# Designing a minibinder for polynucleotide kinase

The target is polynucleotide kinase from Micrococcaceae, or possibly one domain of it.

Target sequence: MQERDAGLPAVYLVDIDGTVALFNGRNPYYESRVSSDLLNEPVAEVLKSLLATGEKLIFITGRTDASALDTAQWLARHGLENLAIHHRAGGDGRQDAVVKRELFEQHIRGQFRVKAVFDDRQQVVDMWRELGLTVFQVAPGNF

Starting binder: QKKKAKKEQRKIYERQAKNYITLIKLARNELRSLLEKREKDGSSEEIDEQIKEQRAGLKPLINFLRDSLKALKEQ

The two are predicted to dock like this:
């Protein structure tokens, strides 16, 4: 697997909610703007260190594409330069692991060499590990 | 080979630049829409804060685009 990918550009995959962004205790039913999310500082510091050494990030999120601009701006304000942000399609109610596996197959497999993944949700972490990827699980994620 | 790797790296920076161009266009359209709404409906703390926030969100996108373009020139 790694030898087959040796010529591909290297990337880290990064989840957003619960990984780099922490919910700020606001009522999610009335808040569609992600601008109030708190930065998970320890995770962001590691990611910025990777960027400083020339590594590249791709975000894969269970957020729908309805928040795509706000999410991109939030990441940019926090210095989290990236090659792409891949979102769940609007109306797609499937489990995160299913959605993110599909996004991986569509946009990542065969196009990038994945060095590692940052994620928190156990269901998704298990899926990444089934694909043979190293995962930095940044928090307990029983959901 | 070095030539294939350099070509792939260039494609990555081109994709990144294209993505930030798209995001900047969307952000400018949103800002325009907010300004038009304020002109029609008058100022409020809510619309003024939205405009301020949208202006602030545009700058880092422009900075990342500039970085991507600089990387392409140095190829």
């Amino acid at each position: 697997m790694q030898e087959r990918d040796a010529g591909l550009p290297a990337v880290y995959l990064v989840d957003i909610d619960g990984t780099v962004a922490l919910f700020n205790g606001r009522n999610p039913y009335y808040e569609s703007r992600v601008s109030s999310d708190l930065l998970n500082e320890p995770v962001a510091e590691v990611l910025k260190s990777l960027l400083a050494t020339g590594e590249k990030l791709i975000f894969i999120t269970g957020r729908t594409d309805a928040s795509a601009l706000d999410t991109a701006q939030w990441l940019a304000r926090h210095g989290l330069e990236n090659l792409a942000i891949h979102h769940r399609a609007g109306g797609d109610g499937r489990q995160d692991a299913v959605v993110k596996r599909e996004l991986f197959e569509q946009h990542i497999r065969g196009q990038f060499r994945v060095k590692a993944v940052f994620d928190d949700r156990q269901q998704v972490v298990d899926m990444w590990r089934e694909l043979g990827l190293t995962v930095f699980q940044v928090a307990p994620g029983n959901f | 080979q070095k030539k294939k790797a350099k070509k792939e790296q260039r494609k990555i920076y081109e994709r990144q630049a294209k993505n930030y161009i798209t995001l900047i266009k969307l952000a400018r359209n949103e800002l325009r829409s907010l300004l038009e709404k304020r002109e029609k409906d008058g100022s409020s703390e809510e619309i003024d804060e939205q405009i301020k926030e949208q202006r602030a969100g545009l700058k880092p996108l422009i900075n990342f685009l500039r970085d991507s373009l600089k990387a392409l020139k140095e190829q």

All structures and binding outcomes here are computed, not measured.

## The target's 79–84 loop and neighboring helix

Does pairing p.Tyr20Phe with p.Ala27Met give the target a stronger partner than the starting binder? No, it is predicted to be a far weaker one. In the binder's first helix, Tyr20 hydrogen bonds to the backbone of target Asn82, while Ala27 only grazes target Leu69 and Gln73. The mutant cannot be placed reliably on the target. Losing the tyrosine hydroxyl or crowding in a methionine could each be responsible.

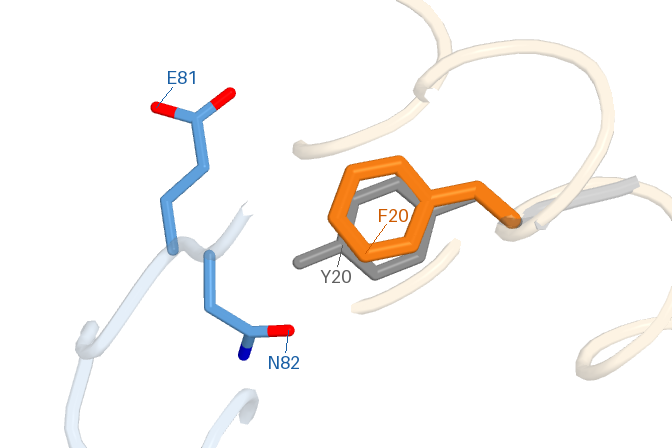
The p.Tyr20Phe swap, overlaid on the earlier design's pose near target Glu81 and Asn82, with the old side chain gray, the new one orange and target residues blue. Only one of the repeated predictions is pictured each time, with dashes for its possible hydrogen bonds; the text counts only contacts that most of the models share.

Would p.Tyr13Asp with p.Phe64Tyr improve on the running best, still the starting binder? No, the prediction is a large setback. Binder Tyr13 packs against and hydrogen bonds to target Lys56, which the shorter aspartate hardly reaches. In the binder's second helix, Tyr64 keeps the contacts of Phe64 with target Ala76, Gly79 and Glu81 but loses Leu80. The cost cannot be assigned to either swap alone.

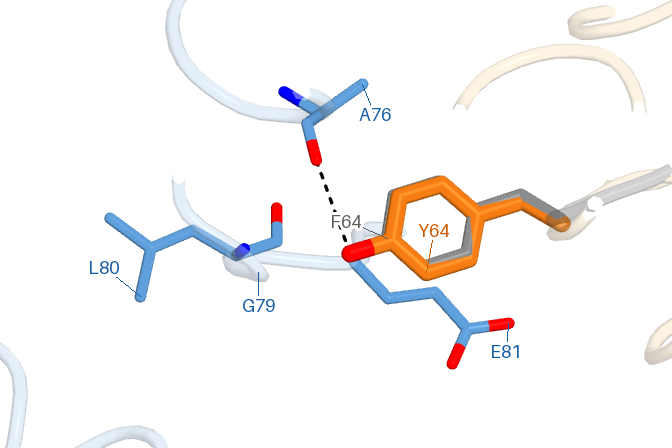
The p.Phe64Tyr swap beside target Ala76, Gly79, Leu80 and Glu81.

How does binding shift, if at all, with p.Leu61Tyr? Predicted binding shifts sharply downward. Binder Leu61 rests on target Ala76. Tyrosine also reaches Ala72 and Gln73, hydrogen bonding to the latter's backbone. Despite some new packing elsewhere, binder Tyr13 and Asn19 lose their hydrogen bonds to the target, and binder Pro60 leaves target Arg77. The new side chain may fit only by displacing the binder.

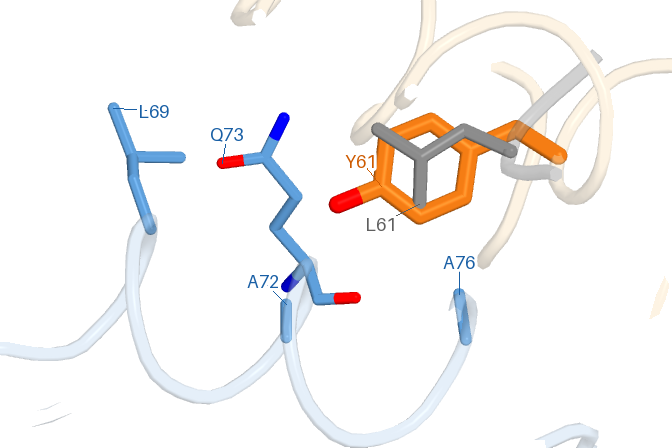
The p.Leu61Tyr swap beside target Leu69, Ala72, Gln73 and Ala76.

Could p.Asn19Tyr boost affinity for the target? Yes, it is predicted to, and this mutant becomes the running best. Binder Asn19 hydrogen bonds to the backbone of target Leu83. Tyrosine instead hydrogen bonds to Asn82 and lies across Asn82, Leu83 and Ala84, so a broad ring with a polar tip seems to suit this loop. Nearby, binder Ile12 trades target Phe112 for Lys56, binder Arg15 picks up Phe112, and binder Tyr20 packs against target Glu81. Binder Tyr13 loses its bond to Lys56.

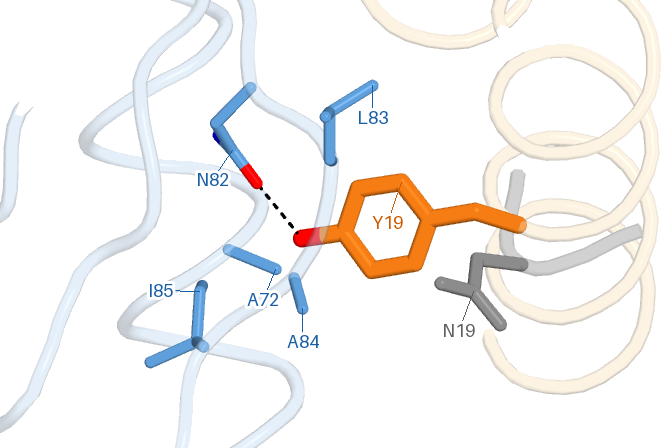
The p.Asn19Tyr swap beside target Ala72, Asn82, Leu83, Ala84 and Ile85.

## Near the target's amino terminus

Relative to the running best, would p.Glu8Ile be expected to raise or lower binding? Most likely neither. Binder Glu8 has no lasting contact with the target, whereas isoleucine packs against target Gly7 and Pro9. That extra nonpolar contact apparently adds little, and the swap is not kept.

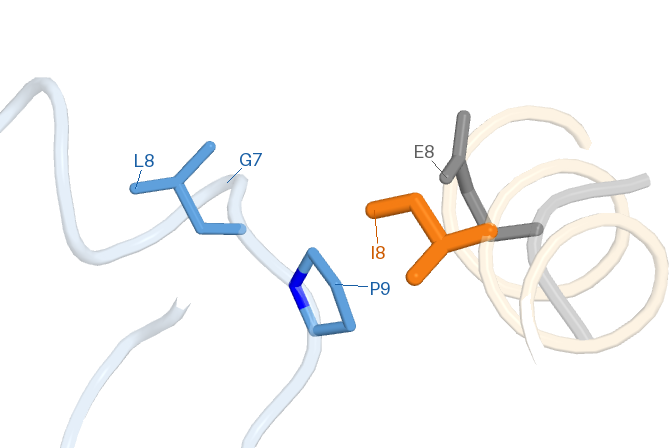
The p.Glu8Ile swap beside target Gly7, Leu8 and Pro9.

## Around target Ala76 and Glu81

Does p.Leu61Phe give the target a stronger partner than the running best? No, an equivalent one is predicted, so leucine stays. The ring extends the contact from target Ala76 to Leu69, Ala72 and Gln73, but binder Leu26 loses target Leu69 and binder Pro60 loses target Arg77. Gains and losses appear to cancel. Tyrosine's poorer showing here might reflect its hydroxyl, although it sits in a binder without Tyr19.

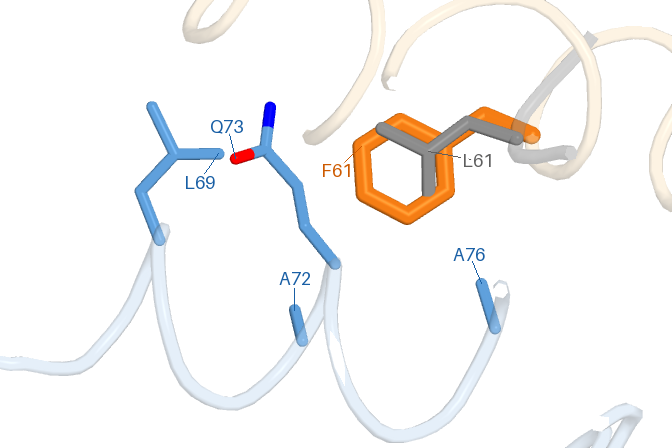
The p.Leu61Phe swap beside target Leu69, Ala72, Gln73 and Ala76.

Would combining p.Glu39Lys with p.Leu61Phe improve on the running best? No, it is predicted to be a lateral change, and neither swap is kept. Binder position 39, in the first helix, makes no regular target contact with either charge. Phe61 gains and costs the same contacts as it does alone, so the charge reversal seems to add nothing.

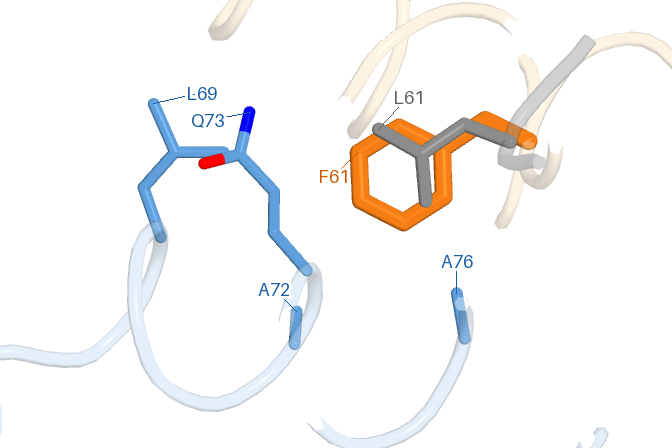
The p.Leu61Phe swap in the double mutant, beside target Leu69, Ala72, Gln73 and Ala76.

How does binding shift with p.Gly57Ala and p.Asp67Lys together? It shifts upward in the prediction, and both swaps join Tyr19 in the running best. Binder Gly57 scarcely meets target Gln73, while alanine packs against it and generally favors a helix. Binder Asp67 puts a negative charge near target Glu81, whereas lysine packs against that glutamate and forms a salt bridge. Binder Gln16 also gains a hydrogen bond to the backbone of target Asn82, though binder Tyr20 stops packing on Glu81. Both swaps make chemical sense, but their contributions cannot be separated.

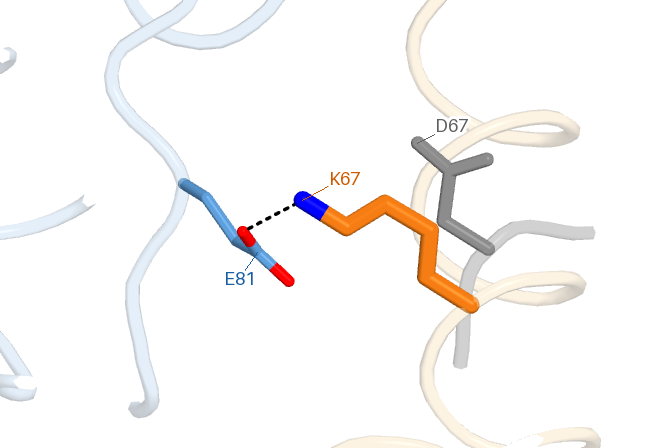
The p.Asp67Lys swap beside target Glu81.

## Along the binder's first helix

Could p.Lys6Arg boost affinity? No, predicted binding stays level, and lysine remains. Neither side chain holds a contact with the target from this spot near the binder's amino terminus, and the charge is unchanged.

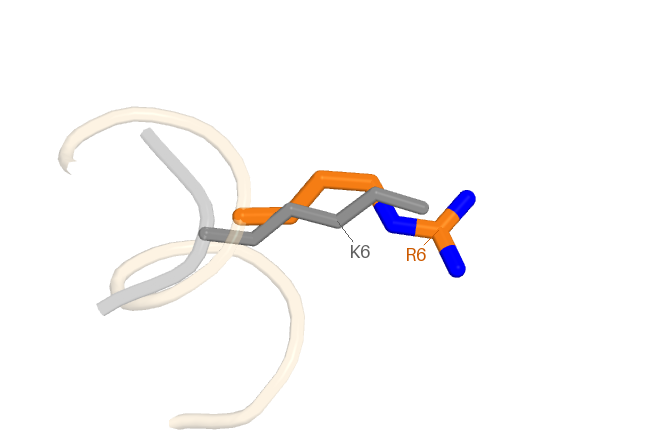
The p.Lys6Arg swap, with no target residue close enough to draw.

Would p.Arg15Met be expected to raise or lower binding? It would likely leave binding about unchanged, so Arg15 stays. Both side chains pack against target Phe112, suggesting that this contact needs a long chain more than a positive charge. Binder Gln16 loses its bond to the backbone of target Asn82 at no evident cost.

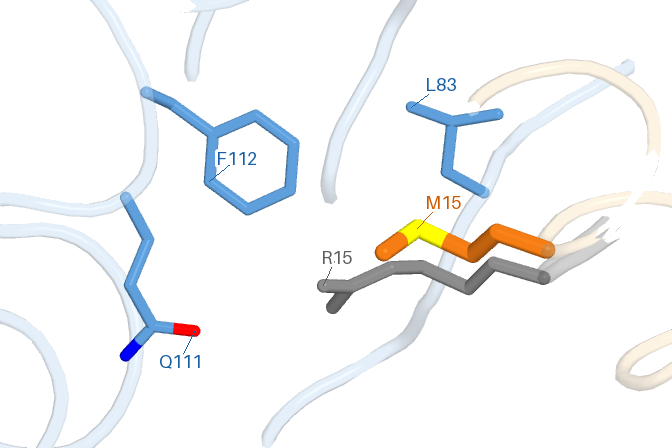
The p.Arg15Met swap beside target Leu83, Gln111 and Phe112.

Does p.Leu23Ser make a stronger partner for the target? No, the predicted partner is much weaker. Binder Leu23 packs against target Ala72, but the small, polar serine only brushes Ala72 and Leu69. Binder Tyr19 gains a contact with target Ile85, while a hydrogen bond between binder Gln54 and target Gln73 disappears. Leucine probably fills a nonpolar space that serine leaves open.

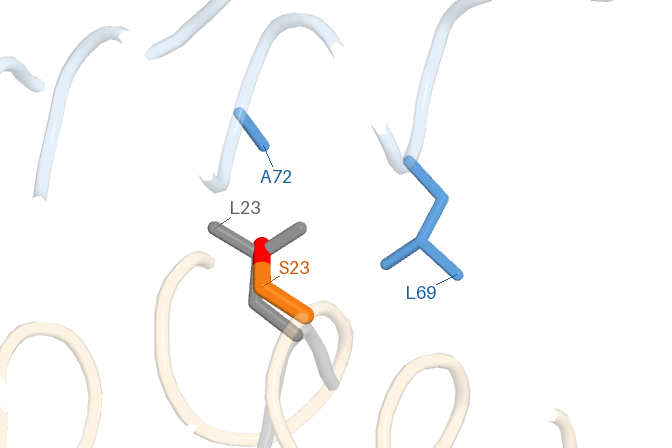
The p.Leu23Ser swap beside target Leu69 and Ala72.

## The margins of the interface

Would p.Ala56Glu improve on the running best? No, the prediction is a sideways move, and the swap is dropped. Although it lies next to Ala57 in the binder's second helix, position 56 engages the target as neither alanine nor glutamate, which probably explains its tolerance.

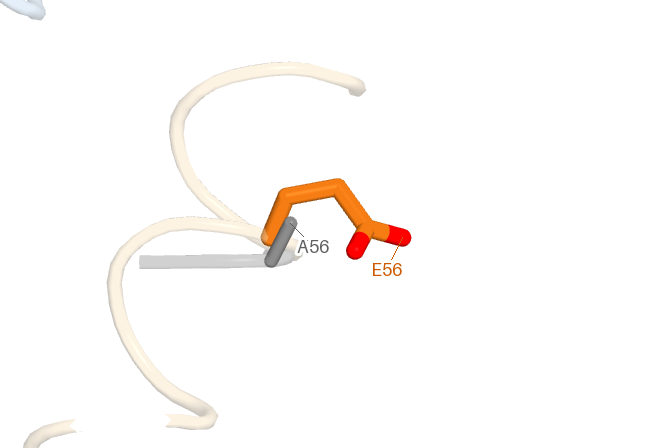
The p.Ala56Glu swap, with no target residue close enough to draw.

How does binding shift, if at all, with p.Gln50Leu? In the prediction it does not shift appreciably, so glutamine stays. Binder Gln50, also in the second helix, just skims target Arg33, and leucine makes no persistent contact. So faint a touch appears dispensable.

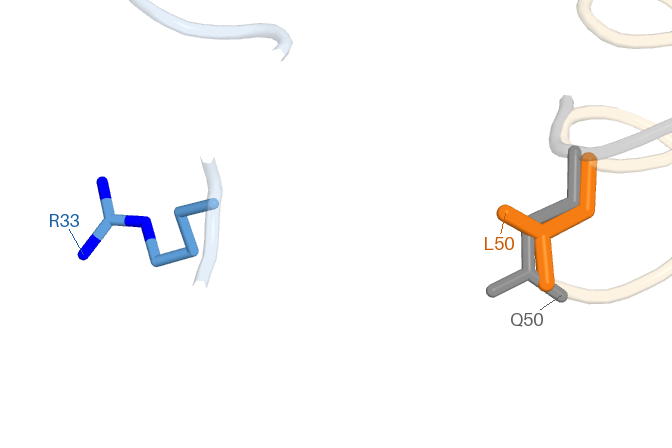
The p.Gln50Leu swap near target Arg33.

Could p.Tyr13Ile boost affinity? No, binding is expected to stay level, and Tyr13 is retained. In the running best, this binder residue only grazes target Lys56. Isoleucine loses that contact, while binder Gln16 gains a hydrogen bond to Lys56 and binder Tyr20 packs against target Glu81 again. Tyrosine seems unnecessary here, though that does not show that aspartate is harmless.

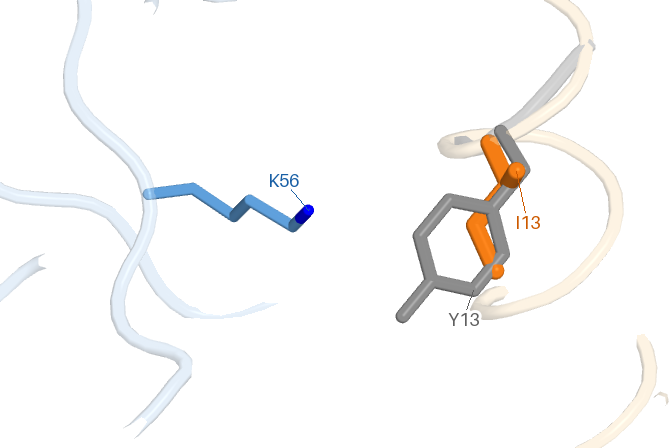
The p.Tyr13Ile swap near target Lys56.

## Facing target Gln73 and Asn82

Would p.Ala57Met be expected to raise or lower binding? It would most likely lower it a great deal. Both binder side chains pack against target Gln73, so the contacts do not explain the drop. One possibility is that a space suited to glycine or alanine is too tight for methionine.

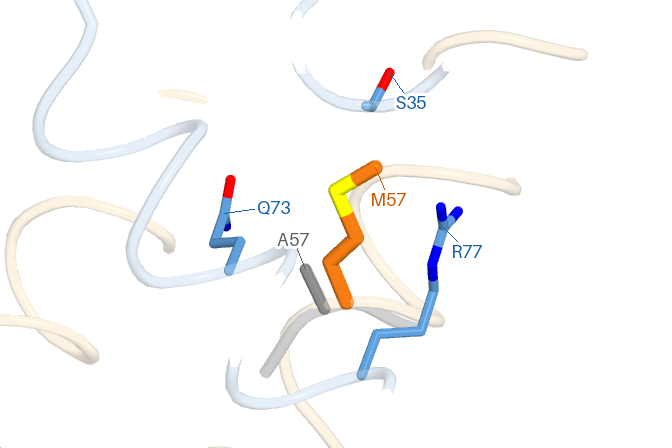
The p.Ala57Met swap beside target Ser35, Gln73 and Arg77.

Does p.Tyr20Arg give the target a stronger partner than the running best? No, a far weaker one is predicted. Binder Tyr20 hydrogen bonds to the backbone of target Asn82, and with arginine no dependable bound arrangement emerges. Arginine can donate hydrogen bonds, but it is flexible and charged. Together with the earlier double mutant containing Phe20, this suggests that the site favors a rigid ring carrying a hydroxyl.

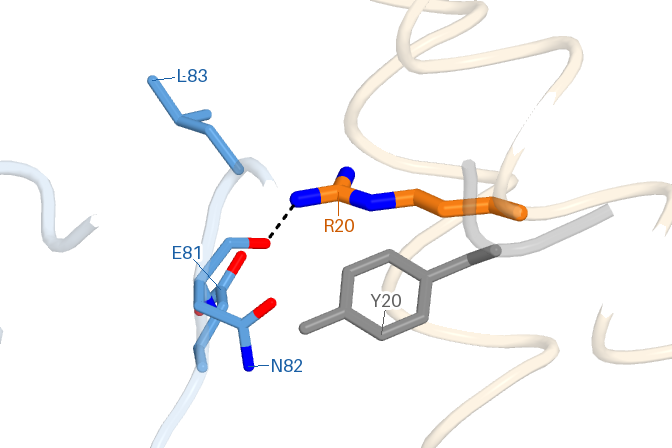
The p.Tyr20Arg swap near target Glu81, Asn82 and Leu83.

## What the predictions favor

The best design overall carries p.Asn19Tyr, p.Gly57Ala and p.Asp67Lys. It is predicted to bind far better than the starting binder, with a confidently modelled interface.

Final binder: QKKKAKKEQRKIYERQAKYYITLIKLARNELRSLLEKREKDGSSEEIDEQIKEQRAALKPLINFLRKSLKALKEQ

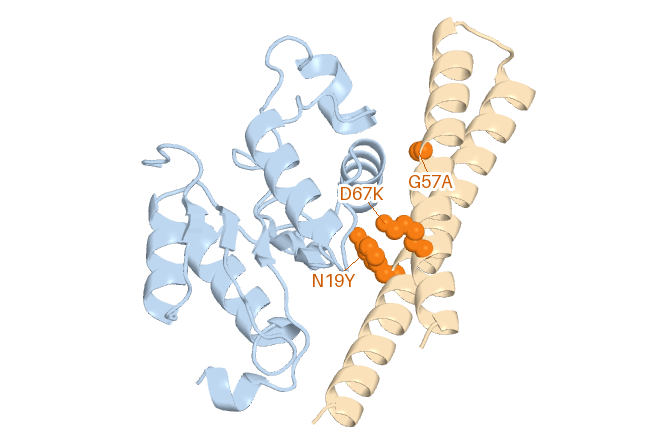
The whole final complex, with the target pale blue, the binder pale orange and side chains that differ from the start as orange spheres.

Against the target's 79–84 loop, the predictions favor tyrosines at binder positions 19 and 20, both hydrogen bonding to target Asn82. Binder Gln16 adds polar contacts and Phe64 packs against the loop, though neither is varied alone. Opposite target Glu81, lysine is favored over aspartate at binder position 67, at least alongside Ala57.

Against the target's helix, they favor nonpolar side chains of fitting size: leucine at binder position 23, a small residue such as alanine at 57, and leucine or phenylalanine at 61. Binder Leu26, Gln54 and Pro60 complete this face, and Ile12 packs against target Pro9, Lys56 and Leu83. Binder positions 6, 8, 13, 15, 39, 50 and 56 each tolerate a swap without predicted gain.

The predictions argue against replacing Tyr20, shrinking Leu23 to serine, putting methionine at 57 or tyrosine at 61, and pairing Asp13 with Tyr64. Extra contact alone is a poor guide, especially when it comes at the expense of contacts the binder already makes.